Student: The target is an ArsR/SmtB family transcription factor from an unclassified Rufibacter, possibly just one domain: MDGSFARVANGLEMAGNAVRLKILFLLSEEQGLCVCDLSDILGVSVSAVSQHLRKMKDRSLIQSMKEGQTIYYSLSPEYGEVLRPFFQIVTESELAETV

The starting design is an 81-residue minibinder: SKREVVEFLLRLLNHRERRTIRRIRAIEAKGVISEKDMKRYMRLKIRLMPTFAEIRLMKFILKKINARAADADDADDAAAQ

This is the structural model for those sequences.
């Protein structure tokens, strides 16, 4: 019944960290990234990325798929719409100031 | 900062480009290419075009940011004289 408010609150709580927000943005832009991909793009250690991924997976913001020996992560469908305005704030604000 | 966002997006786009090219080359390396592989090949080629354009845009924006920083340094030097 109150799942919608809880879902939005959960998304905002997890996205309220700069590293987690960047991870969520990357997962919204790509269809599946492993921890090594995220570490490389972000310039953050594998262990730090893994801790954030575990947190967000435990809170159901992201999903994982195992393909061979590699685990790939993607954004849970219900959180794409919740988070899109925040991704737009970053990209539109910064890029709008560019010629 | 704007530089940080542009560099972050460029890292994402470069990763996407390398991944897409790698997948294309894997299909090209096959001796016999199925109809499904040919469709995937064409989809990948089509996706690569916008990625090249976005990379060019981000590099252009970064070039302008660097030019503005150089102009600011010159202005500071002139003021210090």
């Amino acid at each position: 019944m109150d799942g919608s408010f809880a879902r939005v609150a959960n998304g905002l709580e997890m996205a309220g960290n700069a590293v987690r927000l960047k991870i969520l943005f990357l997962l919204s832009e790509e269809q599946g990234l492993c921890v090594c991909d995220l570490s490389d793009i972000l310039g953050v250690s594998v262990s730090a990325v893994s801790q954030h991924l575990r947190k967000m997976k435990d809170r159901s913001l992201i999903q994982s798929m195992k393909e061979g020996q590699t685990i790939y992560y993607s954004l849970s469908p219900e959180y794409g719409e919740v988070l899109r305005p925040f991704f737009q704030i970053v990209t539109e604000s910064e890029l709008a100031e560019t010629v | 900062s704007k530089r940080e966002v542009v560099e972050f997006l460029l890292r994402l786009l470069n990763h996407r480009e390398r991944r897409t090219i790698r997948r294309i080359r894997a299909i090209e390396a096959k001796g016999v290419i199925s109809e499904k592989d040919m469709k995937r090949y064409m989809r990948l080629k089509i996706r690569l075009m916008p990625t090249f354009a976005e990379i060019r845009l981000m590099k252009f924006i970064l070039k302008k940011i660097n030019a503005r920083a150089a102009d600011a340094d010159d202005a500071d030097d002139a003021a210090a004289q």

Where do they meet?

Tutor: The target offers hydrophobic F25, L26, L33, I41 and L42, bordered by K22 and acidic E29, E30, D37 and D40, plus a stretch from T91 to V99. The binder faces this site with two helices, mainly the first. All structures and binding outcomes here are computational predictions, not experimental measurements.

Student: The first variant makes K2→S and L12→Y in the binder. K2 has a backbone hydrogen bond to target E94 and a salt bridge to E97, while L12 rests on target L26, E29 and E30.

Tutor: The pair is expected to help and becomes the baseline. Y12 keeps the leucine's partners, reaches target I41 and hydrogen-bonds to E30; S2 bonds to target T98 and the E94 backbone. Tyrosine plausibly suits this boundary between greasy and acidic surface, though either mutation could be responsible.

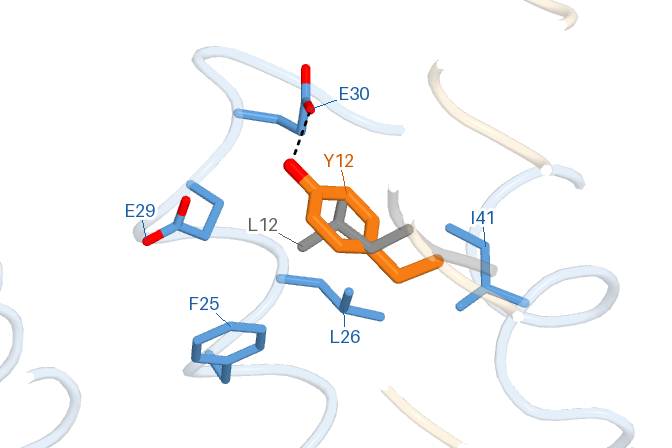
L12→Y beside target L26, E30 and I41, with the old side chain gray, the new orange and target residues blue. The close-ups each come from a single predicted structure, whose polar contacts are dashed; the text goes by what most predictions agree on, which may be fewer bonds.

Student: What about Y12→T with M58→Q? M58, on the second helix, touches target L95.

Tutor: This is strongly disfavored by the calculation, which finds no reliable pose. Threonine probably cannot fill the ring's space, and glutamine is a more polar neighbor for leucine.

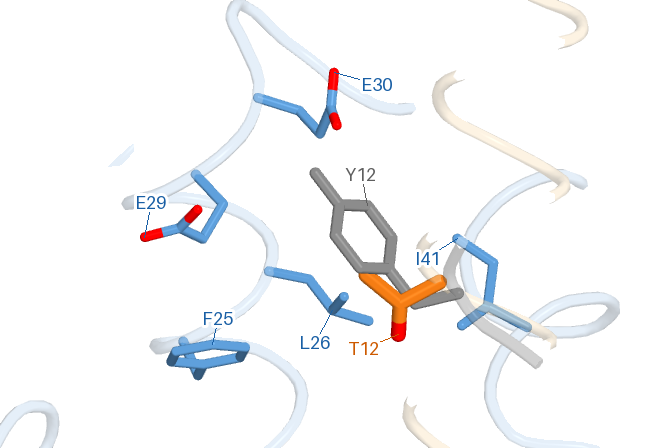
Y12→T with target F25, L26, E29, E30 and I41.

Student: And V5→K with L9→I? V5 lies against target E94, L9 against target F25.

Tutor: They are predicted to be very harmful, leaving the binding mode uncertain. Lysine may bring charge into a packed area, and isoleucine branches closer to the backbone, which could spoil the fit.

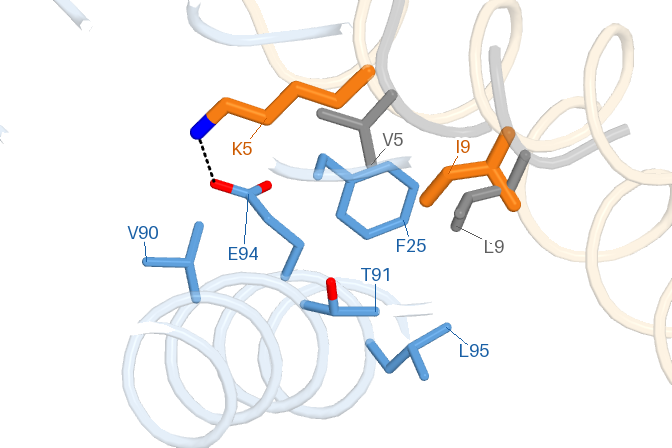
V5→K and L9→I near target F25, T91, E94 and L95.

Student: Take F8→W and R11→T. F8 sits against target K22, F25 and L26; R11 leans on target I41 and hydrogen-bonds to its backbone.

Tutor: The variant underperforms badly in silico, with no trustworthy placement. Tryptophan may be too bulky there, or threonine too short to reach the backbone.

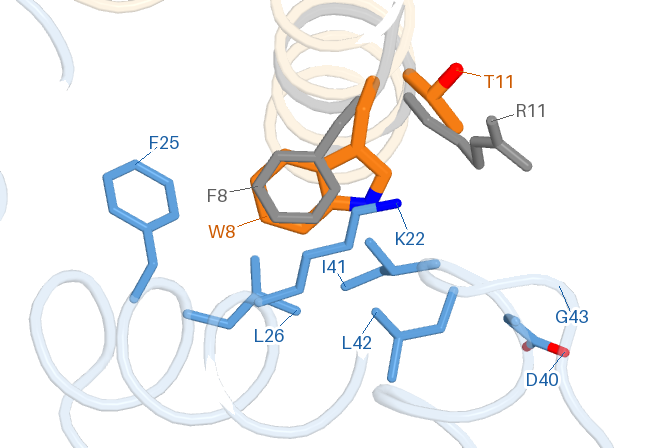
F8→W and R11→T among target K22, F25, L26, D40 and I41.

Student: How about E4→D with Y12→R? E4 forms a salt bridge with target K22.

Tutor: These are expected to hurt greatly, and no convincing complex emerges. Arginine might seem suited to the nearby glutamates, but perhaps replaces the ring's hydrophobic packing poorly. The shorter aspartate could also weaken the bridge.

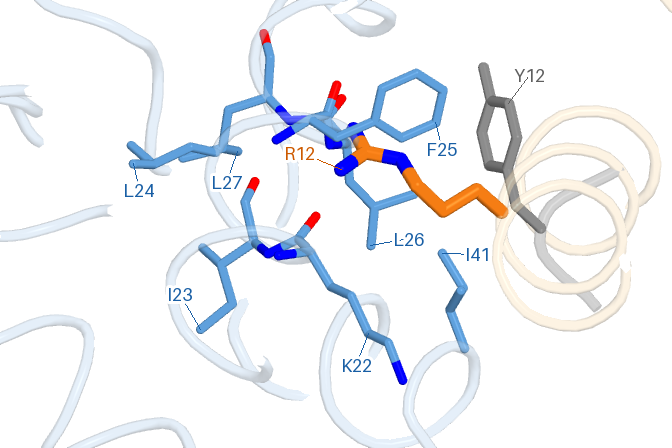
Y12→R, overlaid on the earlier design's pose, near target F25, L26 and I41.

Student: Next come Y12→N and H15→W. H15 hydrogen-bonds to target D37 and touches D37, D40 and I41.

Tutor: The combination is computed to be highly unfavorable, without a dependable pose. Small, polar asparagine may leave target L26 uncovered, but this variant cannot separate the two mutations.

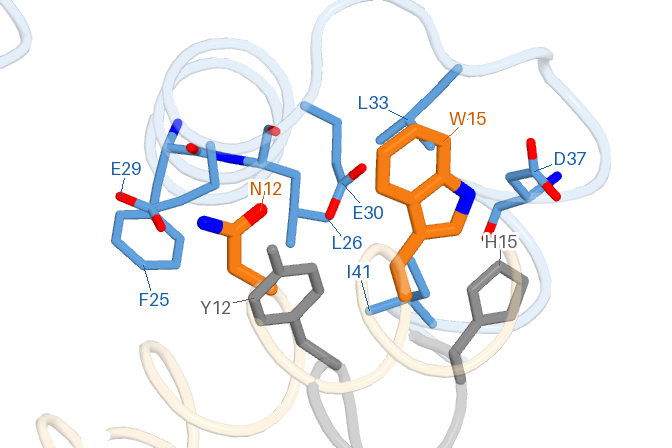
Y12→N and H15→W, overlaid on the earlier design's pose, with target L26, E30, L33, D37 and I41.

Student: Suppose H15→W comes with E7→K, keeping Y12. E7 has no lasting target contact.

Tutor: That outperforms the baseline in silico and replaces it. W15 gives up the hydrogen bond but spreads across target E30, L33, D37 and I41, while binder R18 loses its salt bridge to target D40. Broader packing is a likely benefit, although K7, still without a partner, could help by offsetting the site's negative charge. It also suggests Y12→N was the previous variant's problem.

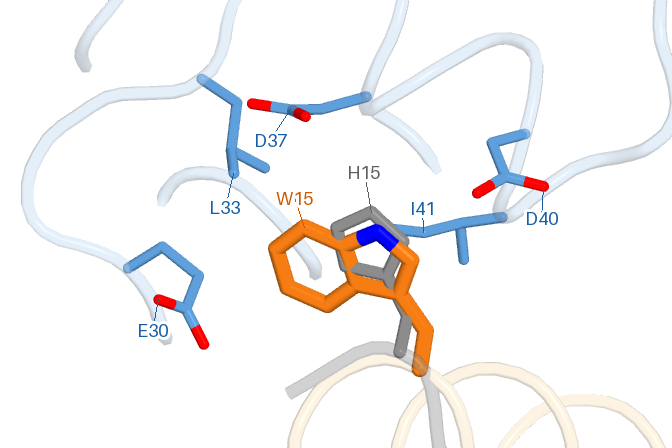
H15→W beside target E30, L33, D37, D40 and I41.

Student: What of F8→L and R16→L? F8 now touches target L42 too, while R16 only grazes target E29 and E30.

Tutor: They are predicted to be severely harmful, and the pose becomes unreliable. Leucine may underfill the aromatic ring's place; losing a positive charge near the glutamates could also matter.

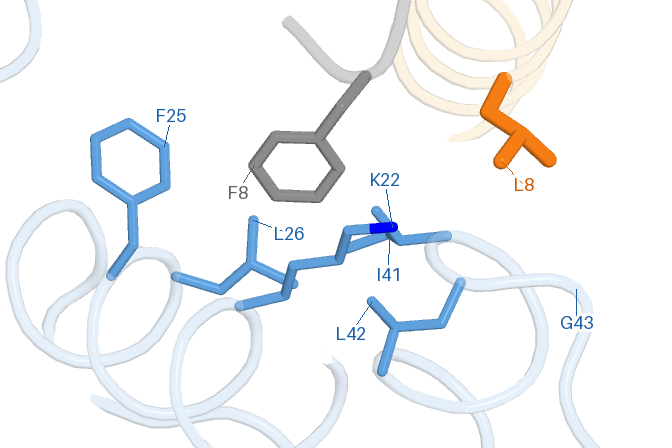
F8→L, overlaid on the earlier design's pose, with target K22, F25, L26 and L42.

Student: Consider Y12→I with R68→T. Y12's neighbors now include target F25, and R68 hydrogen-bonds to the backbone of target T98.

Tutor: The calculation strongly disfavors this and yields no credible arrangement. Hydrophobicity alone may be insufficient at position 12, though removing the arginine clouds that inference.

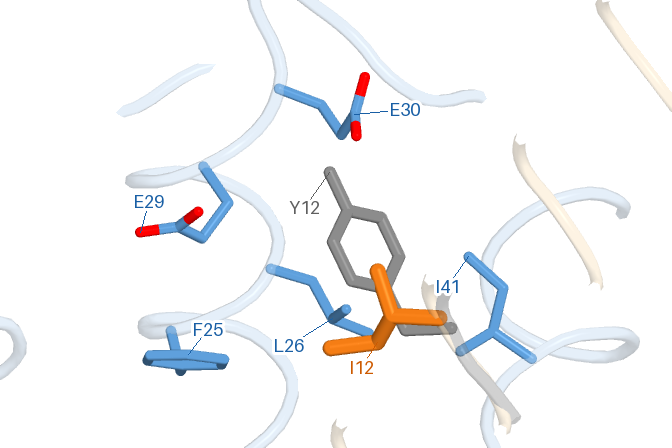
Y12→I with target F25, L26, E29, E30 and I41.

Student: Then Y12→F and W15→N, changing the tyrosine bonded to target E30 and the tryptophan over target L33?

Tutor: This is expected to hurt, though a pose survives. F12 keeps most of the packing but cannot hydrogen-bond to E30. N15 bonds to target D37 and D40 yet leaves L33, and binder R47 loses its salt bridge to E30. The ring may preserve the pose, while the new polar contacts apparently cannot repay the losses.

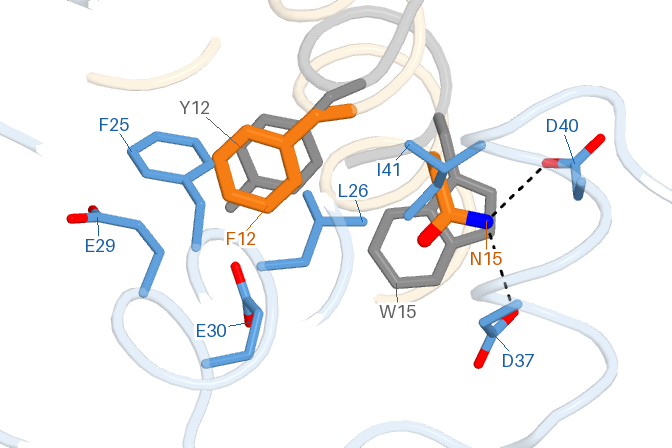
Y12→F and W15→N near target L26, E30, D37, D40 and I41.

Student: And F8→Y with R68→L, at the ring against target F25 and the arginine bonded to target T98?

Tutor: The result is computed to be unfavorable. Y8 retains its packing and adds a hydrogen bond to the backbone of target K22, whereas L68 has no stable contact. The cost could be burying a hydroxyl, losing the arginine's bond, or both.

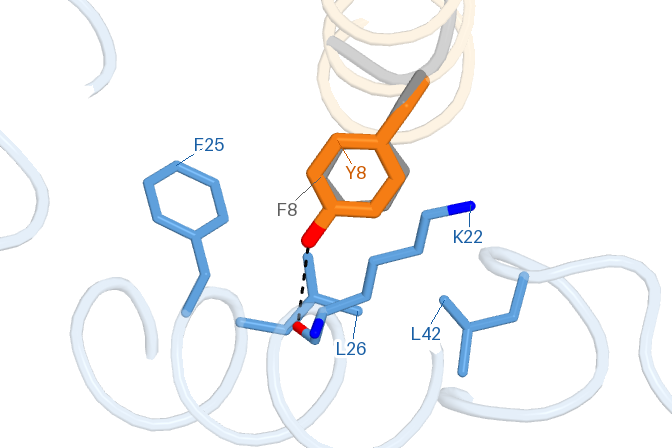
F8→Y among target K22, F25, L26 and L42.

Student: What happens with R11→W and R47→Y? R11 now bonds to the backbones of target D40 and I41, and R47 pairs with target E30.

Tutor: The variant underperforms in silico. W11 keeps the I41 contacts but drops D40, Y47 offers E30 a hydrogen bond instead of a salt bridge, and binder I61 leaves target V99. This acidic surface probably prefers positive partners.

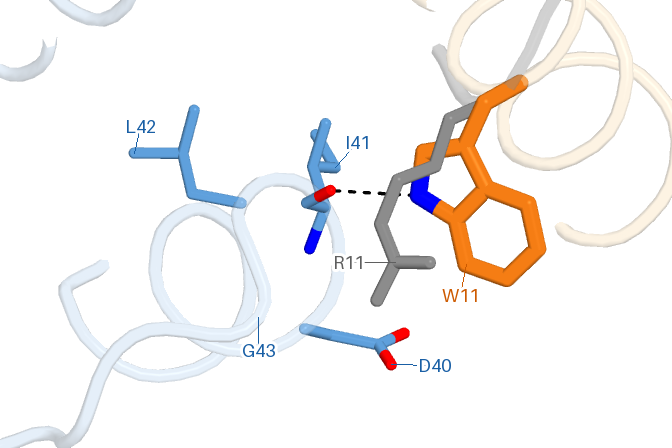
R11→W beside target D40, I41, L42 and G43.

Student: How do V5→L and L57→R fare? V5 touches just target E94, and L57 has no consistent partner.

Tutor: They are favored by the calculation, giving a new baseline. L5 reaches target T91 and L95 as well as E94, and R57 forms a salt bridge with target E92, although binder I61 loses target V99. Fuller packing and charge pairing could both contribute.

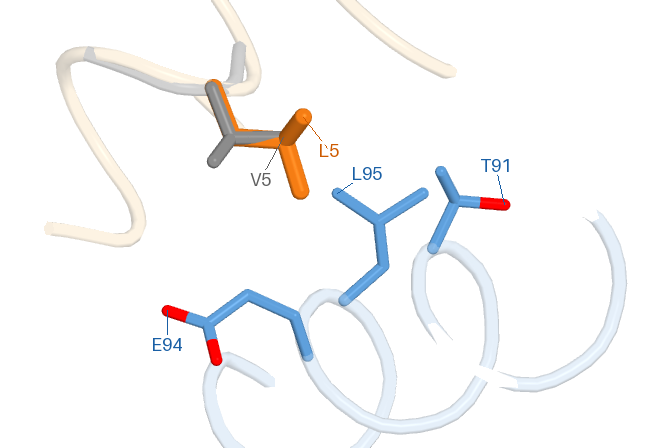
V5→L against target T91, E94 and L95.

Student: What about L62→R and D71→V? Neither residue regularly touches the target.

Tutor: They are predicted to be harmless but bring no clear gain, so the baseline stays. Neither replacement engages the target, which likely explains it.

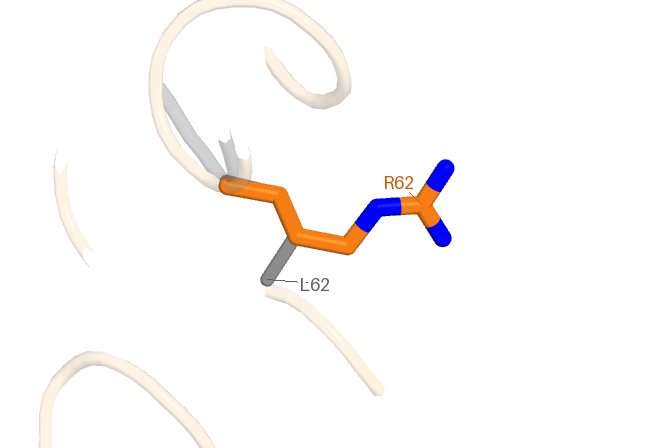
L62→R, with no target residue close enough to draw.

Student: Now L5→T and L9→T, changing the leucines against target L95 and F25, respectively?

Tutor: These are expected to hurt. T5 touches only target E94, and T9 loses target F25. Binder R57 also loses its salt bridge, and binder M58 and I65 slip off target L95 and T98. Small polar side chains seem unable to support the surrounding packing.

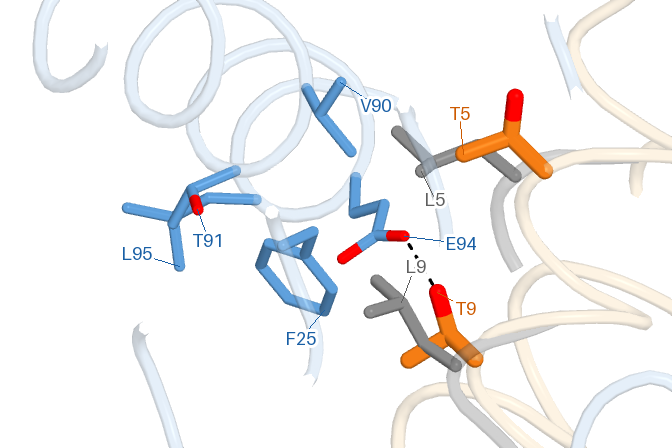
L5→T and L9→T near target F25, T91, E94 and L95.

Student: And M58→L with A72→G? M58 contacts target L95; A72 has no steady partner.

Tutor: The pair is computed to be roughly neutral, leaving the baseline unchanged. L58 still meets target L95 and G72 stays uninvolved, suggesting either hydrophobic side chain serves at position 58.

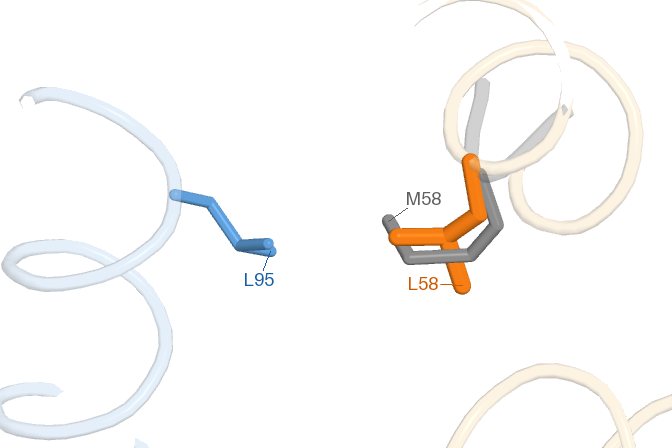
M58→L beside target L95.

Student: Which design comes out best?

Tutor: The one carrying K2→S, V5→L, E7→K, L12→Y, H15→W and L57→R. Its predicted interface is confident and far better than the starting one: SSRELVKFLLRYLNWRERRTIRRIRAIEAKGVISEKDMKRYMRLKIRLMPTFAEIRRMKFILKKINARAADADDADDAAAQ

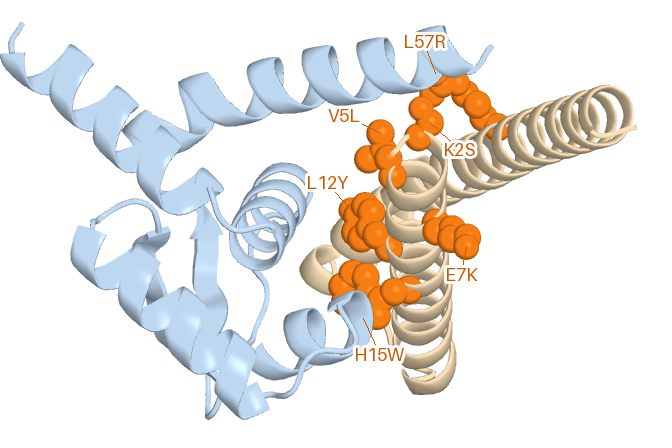
The final complex, target pale blue and binder pale orange, with side chains changed from the start as orange spheres.

Student: So what does this target want?

Tutor: The predictions favor a hydrophobic and aromatic face on the binder's first helix: F8, L9 and Y12 over target F25 and L26, with Y12's hydroxyl reaching target E30; W15 over target L33 and I41; and L5 against target T91 and L95. Binder position 58 accepts methionine or leucine, while binder I61 and I65 cover target T98.

Around that core, they favor polar partners: binder R47 and R57 for target E30 and E92, binder R11 and R68 for backbone hydrogen bonds, and binder S2 for target E94 and T98.

They disfavor variants that remove the ring at position 12, alter F8, put threonine at 5 and 9, or replace those arginines. Because the mutations come in pairs, each single-position preference remains an inference.